# Nanobody design against a Flavobacterium plasmid stabilization protein

Target, a plasmid stabilization protein from Flavobacterium: MGLKIYWTDSAKIEVKSIYVFFKRETSAVVAKKFIKEITDQVKLLIDQPYLGKVDQQLIGSSREFRHLIYGNYKIIYWLNIDNDQVEIWDVFDCRQEPLKIKRTK

Starting nanobody (numbered sequentially along the chain): QVQLQESGGGLVQAGGSLRLSCKASGITFSSYRMTWYRQAPGKERELVALINRKGFTLTVDSVKGRFTISRDNVQNTVYLEMNNLKPEDTAVYYCNALNNLLDEDYWGQGTQVTVSS

Folding the sequences together gives this model.
């Protein structure tokens, strides 16, 4: 049985910022297509929750975060096994990864 | 230790302008979403504007077109430029820094803004 996808408020804000960026730089059509592509990647986790790699930059956080890469974007997620959820915590352009300069071990 | 220090509040006439600043120390500032909240007497604290790590901003409708949030990652400072101020903007304004991946949610002490008629 597949898991349920949960989007944190923070992840929703980041996805909205990406939508606005693409709409401004290209078009609403391209922006909507990108959001669908991100959503489709996330849906793969329903049947393949371990598809993403453990995120080495987030080692030491309270959660074992994993990530998927789609194009230039990293999708950060956590497997909330006890509640049968895949939680999406962040989506960002990995060419600009502020988290790389802030790591706790 | 983490500190968020707001400044720039004060008393101003309706129609006037103020610029709030929030200087951060003890964090890697560029990794945080920054938000201005405000709380008027007897009311719940409300979101005013936010700016994410990449400079994307959201503002609430009640201040849209009058308030502008910005950040300077070199000075570790977030700003709120407030124009055409109204008496209903009177509140304590709070700076917030959030990194939810690290469970880090920091608040400043607030700065009073008072707009007289």
């Amino acid at each position: 049985m597949g898991l349920k996808i949960y989007w944190t408020d923070s992840a929703k804000i980041e996805v909205k910022s990406i939508y606005v960026f693409f709409k401004r730089e290209t078009s609403a059509v391209v922006a909507k297509k990108f959001i669908k592509e991100i959503t489709d990647q996330v849906k793969l986790l329903i049947d393949q929750p371990y598809l993403g790699k453990v995120d080495q930059q987030l080692i030491g956080s309270s959660r074992e975060f994993r990530h998927l890469i789609y194009g230039n974007y990293k999708i950060i997620y956590w497997l909330n096994i006890d509640n049968d959820q895949v939680e999406i915590w962040d989506v960002f352009d990995c060419r600009q990864e502020p988290l790389k300069i802030k790591r706790t071990k | 230790q983490v500190q968020l220090q707001e400044s720039g509040g004060g008393l101003v006439q309706a129609g006037g302008s103020l610029r709030l600043s929030c200087k951060a120390s003890g964090i890697t500032f560029s990794s945080y979403r920054m938000t201005w909240y405000r709380q008027a007497p007897g009311k719940e604290r409300e979101l005013v504007a936010l700016i994410n790590r990449k400079g994307f901003t959201l503002t609430v409708d009640s201040v849209k077109g009058r308030f502008t949030i910005s950040r300077d990652n070199v000075q570790n400072t977030v700003y709120l430029e407030m124009n055409n101020l109204k008496p209903e903007d009177t509140a304590v304004y709070y700076c917030n820094a959030l990194n939810n991946l690290l469970d880090e949610d920091y608040w400043g002490q607030g700065t009073q803004v008072t707009v007289s008629s």

All structures and binding effects described here were predicted by computation, and none was measured.

## Trial 1: R33Y + L102F

R33Y + L102F was predicted to be strongly deleterious. Binder Arg33 in CDR1 had rested against target Ile13, while Leu102 in CDR3 only grazed target Thr104. With both turned aromatic, the variant could not be placed reliably, and neither change could be blamed alone.

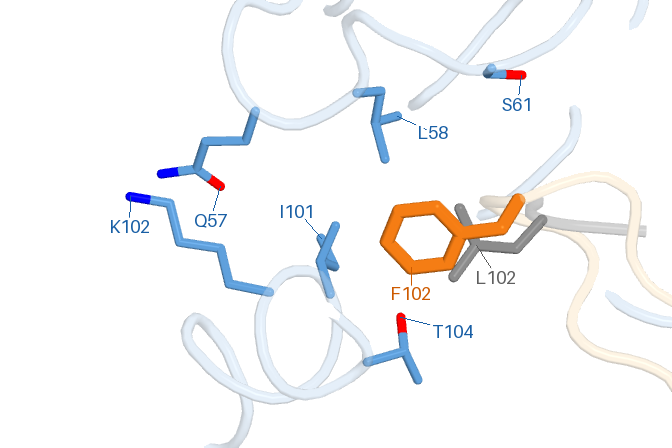
L102F near target Leu58, Ser61 and Thr104, with the old side chain gray, the new one orange and target residues blue. In every panel, a dashed line is a polar contact in that particular model; only those that persist from model to model count as bonds in the text.

## Trial 2: S31D

S31D was predicted to be neutral, and the starting design remained the current lead. In CDR1, Asp31 met target Leu99 more fully than serine had, and binder Leu102 reached target Ile101. A carboxylate probably gained little from a hydrophobic neighbor.

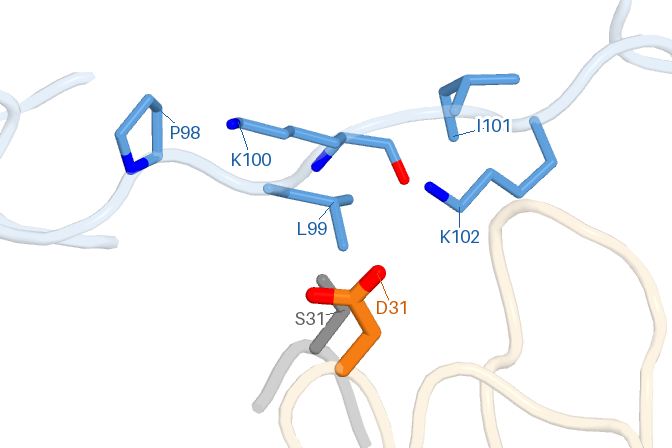
S31D beside target Pro98, Leu99 and Ile101.

## Trial 3: R53Y + F56W + D103A

R53Y + F56W + D103A underperformed badly in silico. Binder Arg53 (CDR2) had formed salt bridges with target Glu14 and Asp90, and Asp103 (CDR3) had paired with target Arg63 and hydrogen-bonded to Ser62. Binder Phe56 had covered Lys16, Ser17 and Val20 on the target helix. Removing both charges plausibly explained why no dependable pose emerged, though the larger tryptophan may have contributed.

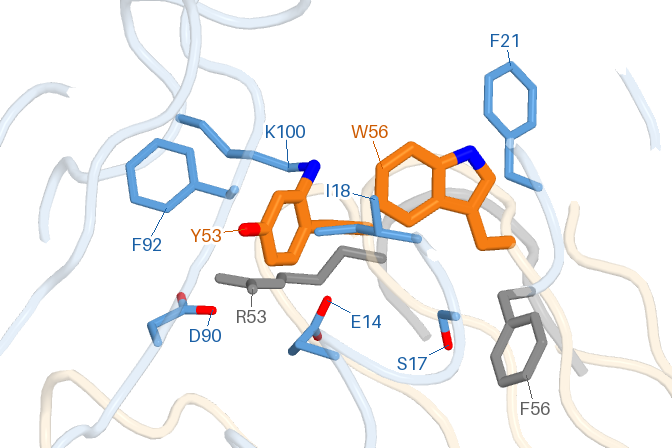
R53Y + F56W near target Glu14, Ser17 and Asp90.

## Trial 4: L101W + L102R

L101W + L102R was predicted to be highly deleterious and left the binding mode unresolved. Leu101 in CDR3 had nestled among the target's hydrophobic Leu58, Phe65 and Trp89, where tryptophan may have been too large. The effect of charging the lightly engaged binder position 102 could not be separated.

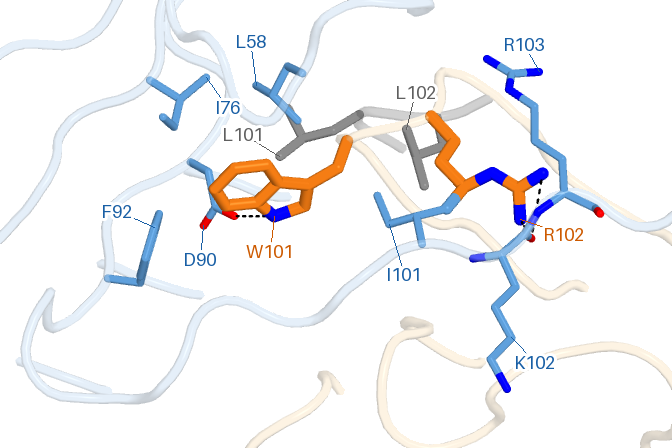
L101W + L102R near target Leu58, Ile76 and Arg103.

## Trial 5: Y32I + N52K + N99G

In silico, Y32I + N52K + N99G fell far below the current lead, with no trustworthy placement. Binder Tyr32 and Asn99 had lacked stable contacts, but Asn52 in CDR2 had hydrogen-bonded to target Glu14 and Ser17. A long lysine probably could not reproduce those bonds, although the other changes might also have disturbed the loops.

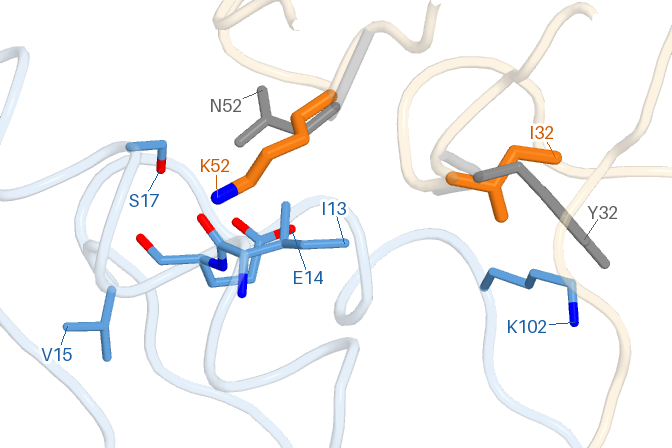
N52K + Y32I overlaid on the earlier pose, near target Ile13, Glu14 and Ser17.

## Trial 6: L98V + L101F

The prediction for L98V + L101F was severely deleterious, and the complex was poorly defined. Binder Leu98 had only brushed target Ser10, making Leu101 the likelier cause. As with tryptophan, an aromatic ring may not have fitted between target Leu58, Phe65 and Trp89, though neither was tried alone.

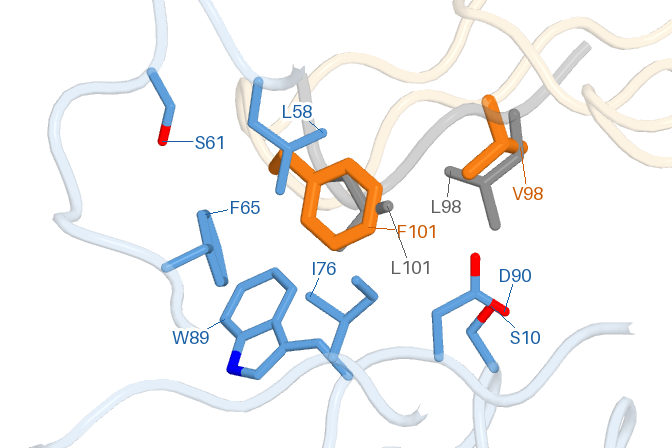
L101F + L98V near target Ser10, Leu58, Phe65 and Trp89.

## Trial 7: S31Y + R53S + N99W

S31Y + R53S + N99W underperformed the current lead in silico. The binder adopted a different pose, with Tyr31 against target Glu97 and Pro98, and the previously unengaged Trp99 against those two and Gln96. Ser53 held no stable contact, suggesting that the new aromatic packing did not repay the lost salt bridges to target Glu14 and Asp90.

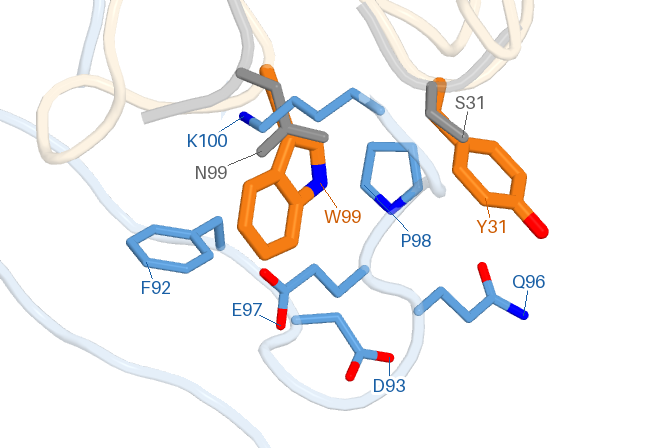
N99W + S31Y near target Gln96, Glu97 and Pro98, with the old binder overlaid on the new pose.

## Trial 8: T28G + S31M

T28G + S31M was predicted to be beneficial and became the current lead. In CDR1, Gly28 gave up most of threonine's contact with target Lys102, while Met31 settled against target Leu99, a suitable hydrophobic partner. Binder Leu102 also reached target Ile101. Similar contacts had accompanied the neutral S31D, so methionine's chemistry or glycine's flexibility may have made the difference.

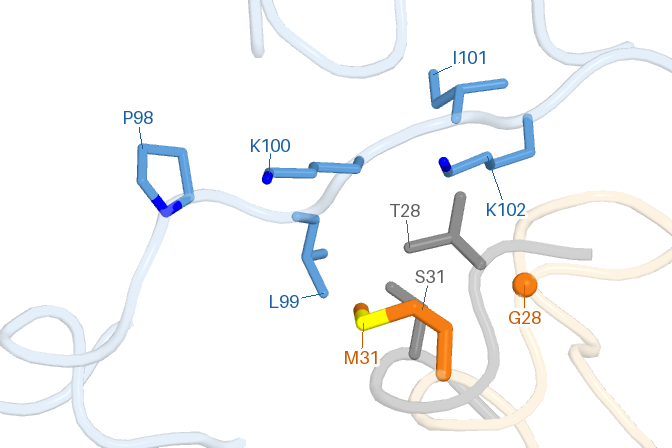
S31M + T28G near target Leu99, Ile101 and Lys102.

## Trial 9: N52K + N100H + D103S

N52K + N100H + D103S heavily underperformed in silico, yielding no credible pose. Three polar anchors changed together: binder Asn52 at target Glu14 and Ser17, Asp103 at target Ser62 and Arg63, and Asn100, which had hydrogen-bonded to target Ser10 and leaned on Trp89. The replacements probably lacked the geometry or charge to keep these bonds.

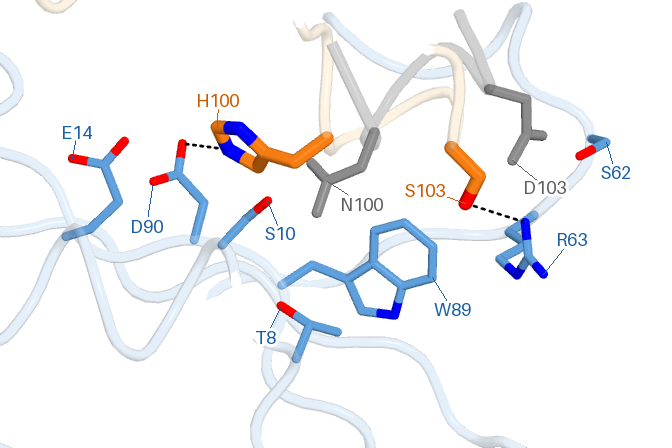
N100H + D103S near target Ser10, Ser62, Arg63 and Trp89.

## Trial 10: G26N + M31D + L102W

G26N + M31D + L102W outperformed in silico and was carried forward as the current lead. The pose shifted, and binder Trp102 lay across target Leu58, Gly60, Ser61 and Arg103, whereas leucine had met Ile101. Target Arg103 also gained salt bridges from binder Asp31 and Glu104 and a hydrogen bond from Tyr32. Binder position 26 lost its faint contact with target Thr104.

The broad indole and the acids around the arginine both plausibly helped. Since aspartate at 31 had been neutral earlier, any benefit from it probably depended on the shifted pose.

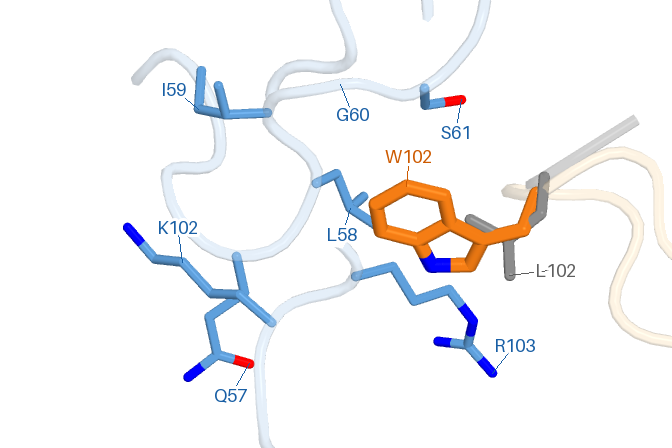
L102W beside target Leu58, Gly60, Ser61 and Arg103.

## Trial 11: L58Y

L58Y had a neutral predicted effect and was not kept. Binder Leu58 in CDR2 had touched target Lys16, while tyrosine found no lasting partner, suggesting that this contact contributed little.

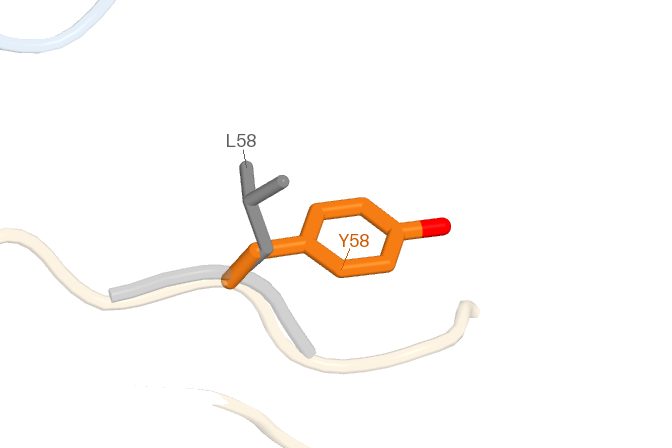
L58Y with the old binder overlaid on the new pose and no target residue near enough to draw.

## Trial 12: L50K + F56H + L58V

L50K + F56H + L58V was predicted to be very deleterious, with no reliable complex. Binder Leu50, Phe56 and Leu58 had lined the target helix at Ile13, Ser17 and Lys16, respectively. Making this CDR2 surface more polar, especially with a charge beside target Ile13, probably spoiled the packing.

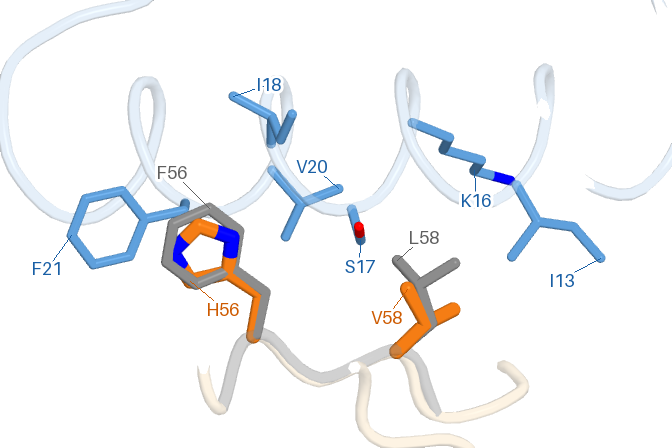
F56H + L58V overlaid on the earlier pose, near target Lys16, Ser17 and Val20.

## Trial 13: R33H + K54Y

R33H + K54Y underperformed in silico. Binder Arg33 had hydrogen-bonded to target Ser10 and rested on Ile13, whereas the shorter histidine bonded to Glu14 instead. In CDR2, Tyr54 met target Phe92, Gln96 and Pro98, where lysine had merely skimmed Glu97. Binder Leu101 also lost contact with target Asp90. The losses apparently outweighed the added packing, although neither change was isolated.

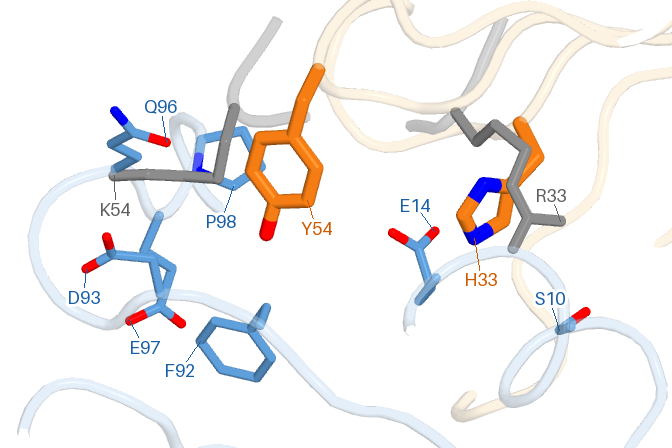
K54Y + R33H near target Ser10, Glu14, Phe92 and Gln96.

## Trial 14: L50H

L50H alone was predicted to be strongly deleterious, leaving the pose uncertain. Binder Leu50 had made a hydrophobic contact with target Ile13, which a polar ring was probably ill suited to replace. This also fitted the earlier result involving lysine here.

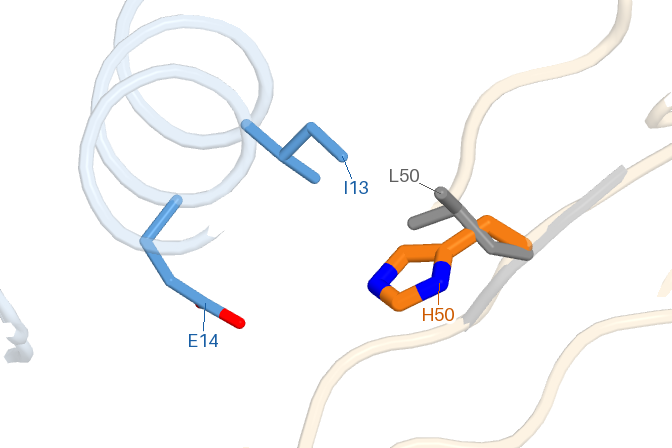
L50H overlaid on the earlier pose, beside target Ile13 and Glu14.

## Trial 15: K54V

K54V outperformed in silico and took over as the current lead. Binder Lys54 had made only glancing contact with target Glu97, with no salt bridge, whereas valine sat against Gln96. A compact nonpolar side chain may have fitted this loop at less cost than a flexible, charged one.

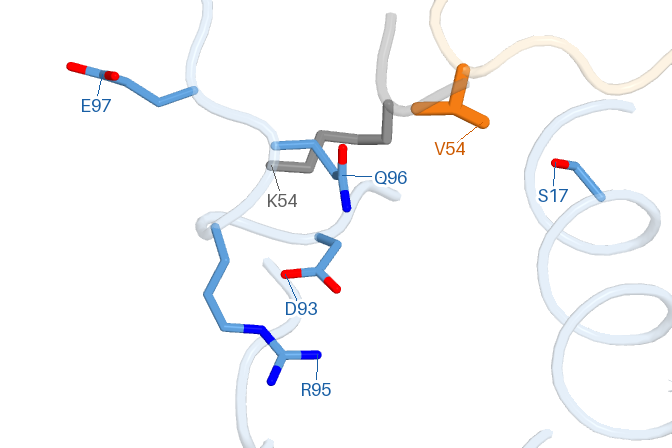
K54V near target Arg95, Gln96 and Glu97.

## Trial 16: D103L

D103L was predicted to be sharply deleterious, and the binder could no longer be placed with confidence. Leucine could supply neither aspartate's salt bridge to target Arg63 nor its hydrogen bond to Ser62. This single change implied that losing Asp103 could have sufficed to undermine the earlier alanine and serine variants.

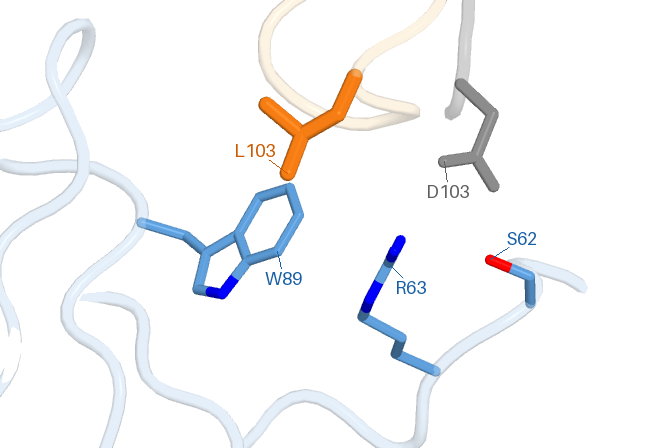
D103L overlaid on the earlier pose, beside target Ser62, Arg63 and Trp89.

## Final design

The best design came from trial 15 and carried G26N + T28G + S31D + K54V + L102W relative to the start, which it far outperformed in silico. Its modelled interface was confident. Binder Glu104 still paired with target Arg103, but Asp31 and Tyr32 were no longer among the main contacts.

Final nanobody: QVQLQESGGGLVQAGGSLRLSCKASNIGFSDYRMTWYRQAPGKERELVALINRVGFTLTVDSVKGRFTISRDNVQNTVYLEMNNLKPEDTAVYYCNALNNLWDEDYWGQGTQVTVSS

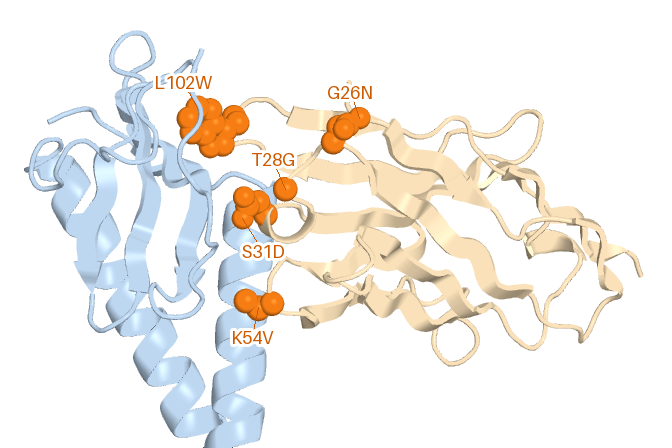
The final complex, with the target pale blue, the binder pale orange and side chains that differ from the start as orange spheres.

## What the target wants from a binder

Single changes gave the clearest guidance: the predictions favored an acid at binder position 103 facing target Ser62 and Arg63, hydrophobic Leu50 against target Ile13, and compact Val54 beside target Gln96.

Combined changes suggested keeping binder Arg33, Asn52, Arg53 and Asn100 for polar bonds to target Ser10, Glu14, Ser17 and Asp90, with Phe56 covering the helix. The favored CDR3 placed Leu101 among target Leu58, Phe65 and Trp89, and put broad Trp102 and acidic Glu104 beside target Arg103.

The predictions disfavored polar residues at binder position 50, removing the charge at 103 and, less certainly, aromatics at 101 or lysine at 52. New aromatic contacts with the target's Gln96–Pro98 loop did not make up for disrupted polar anchors.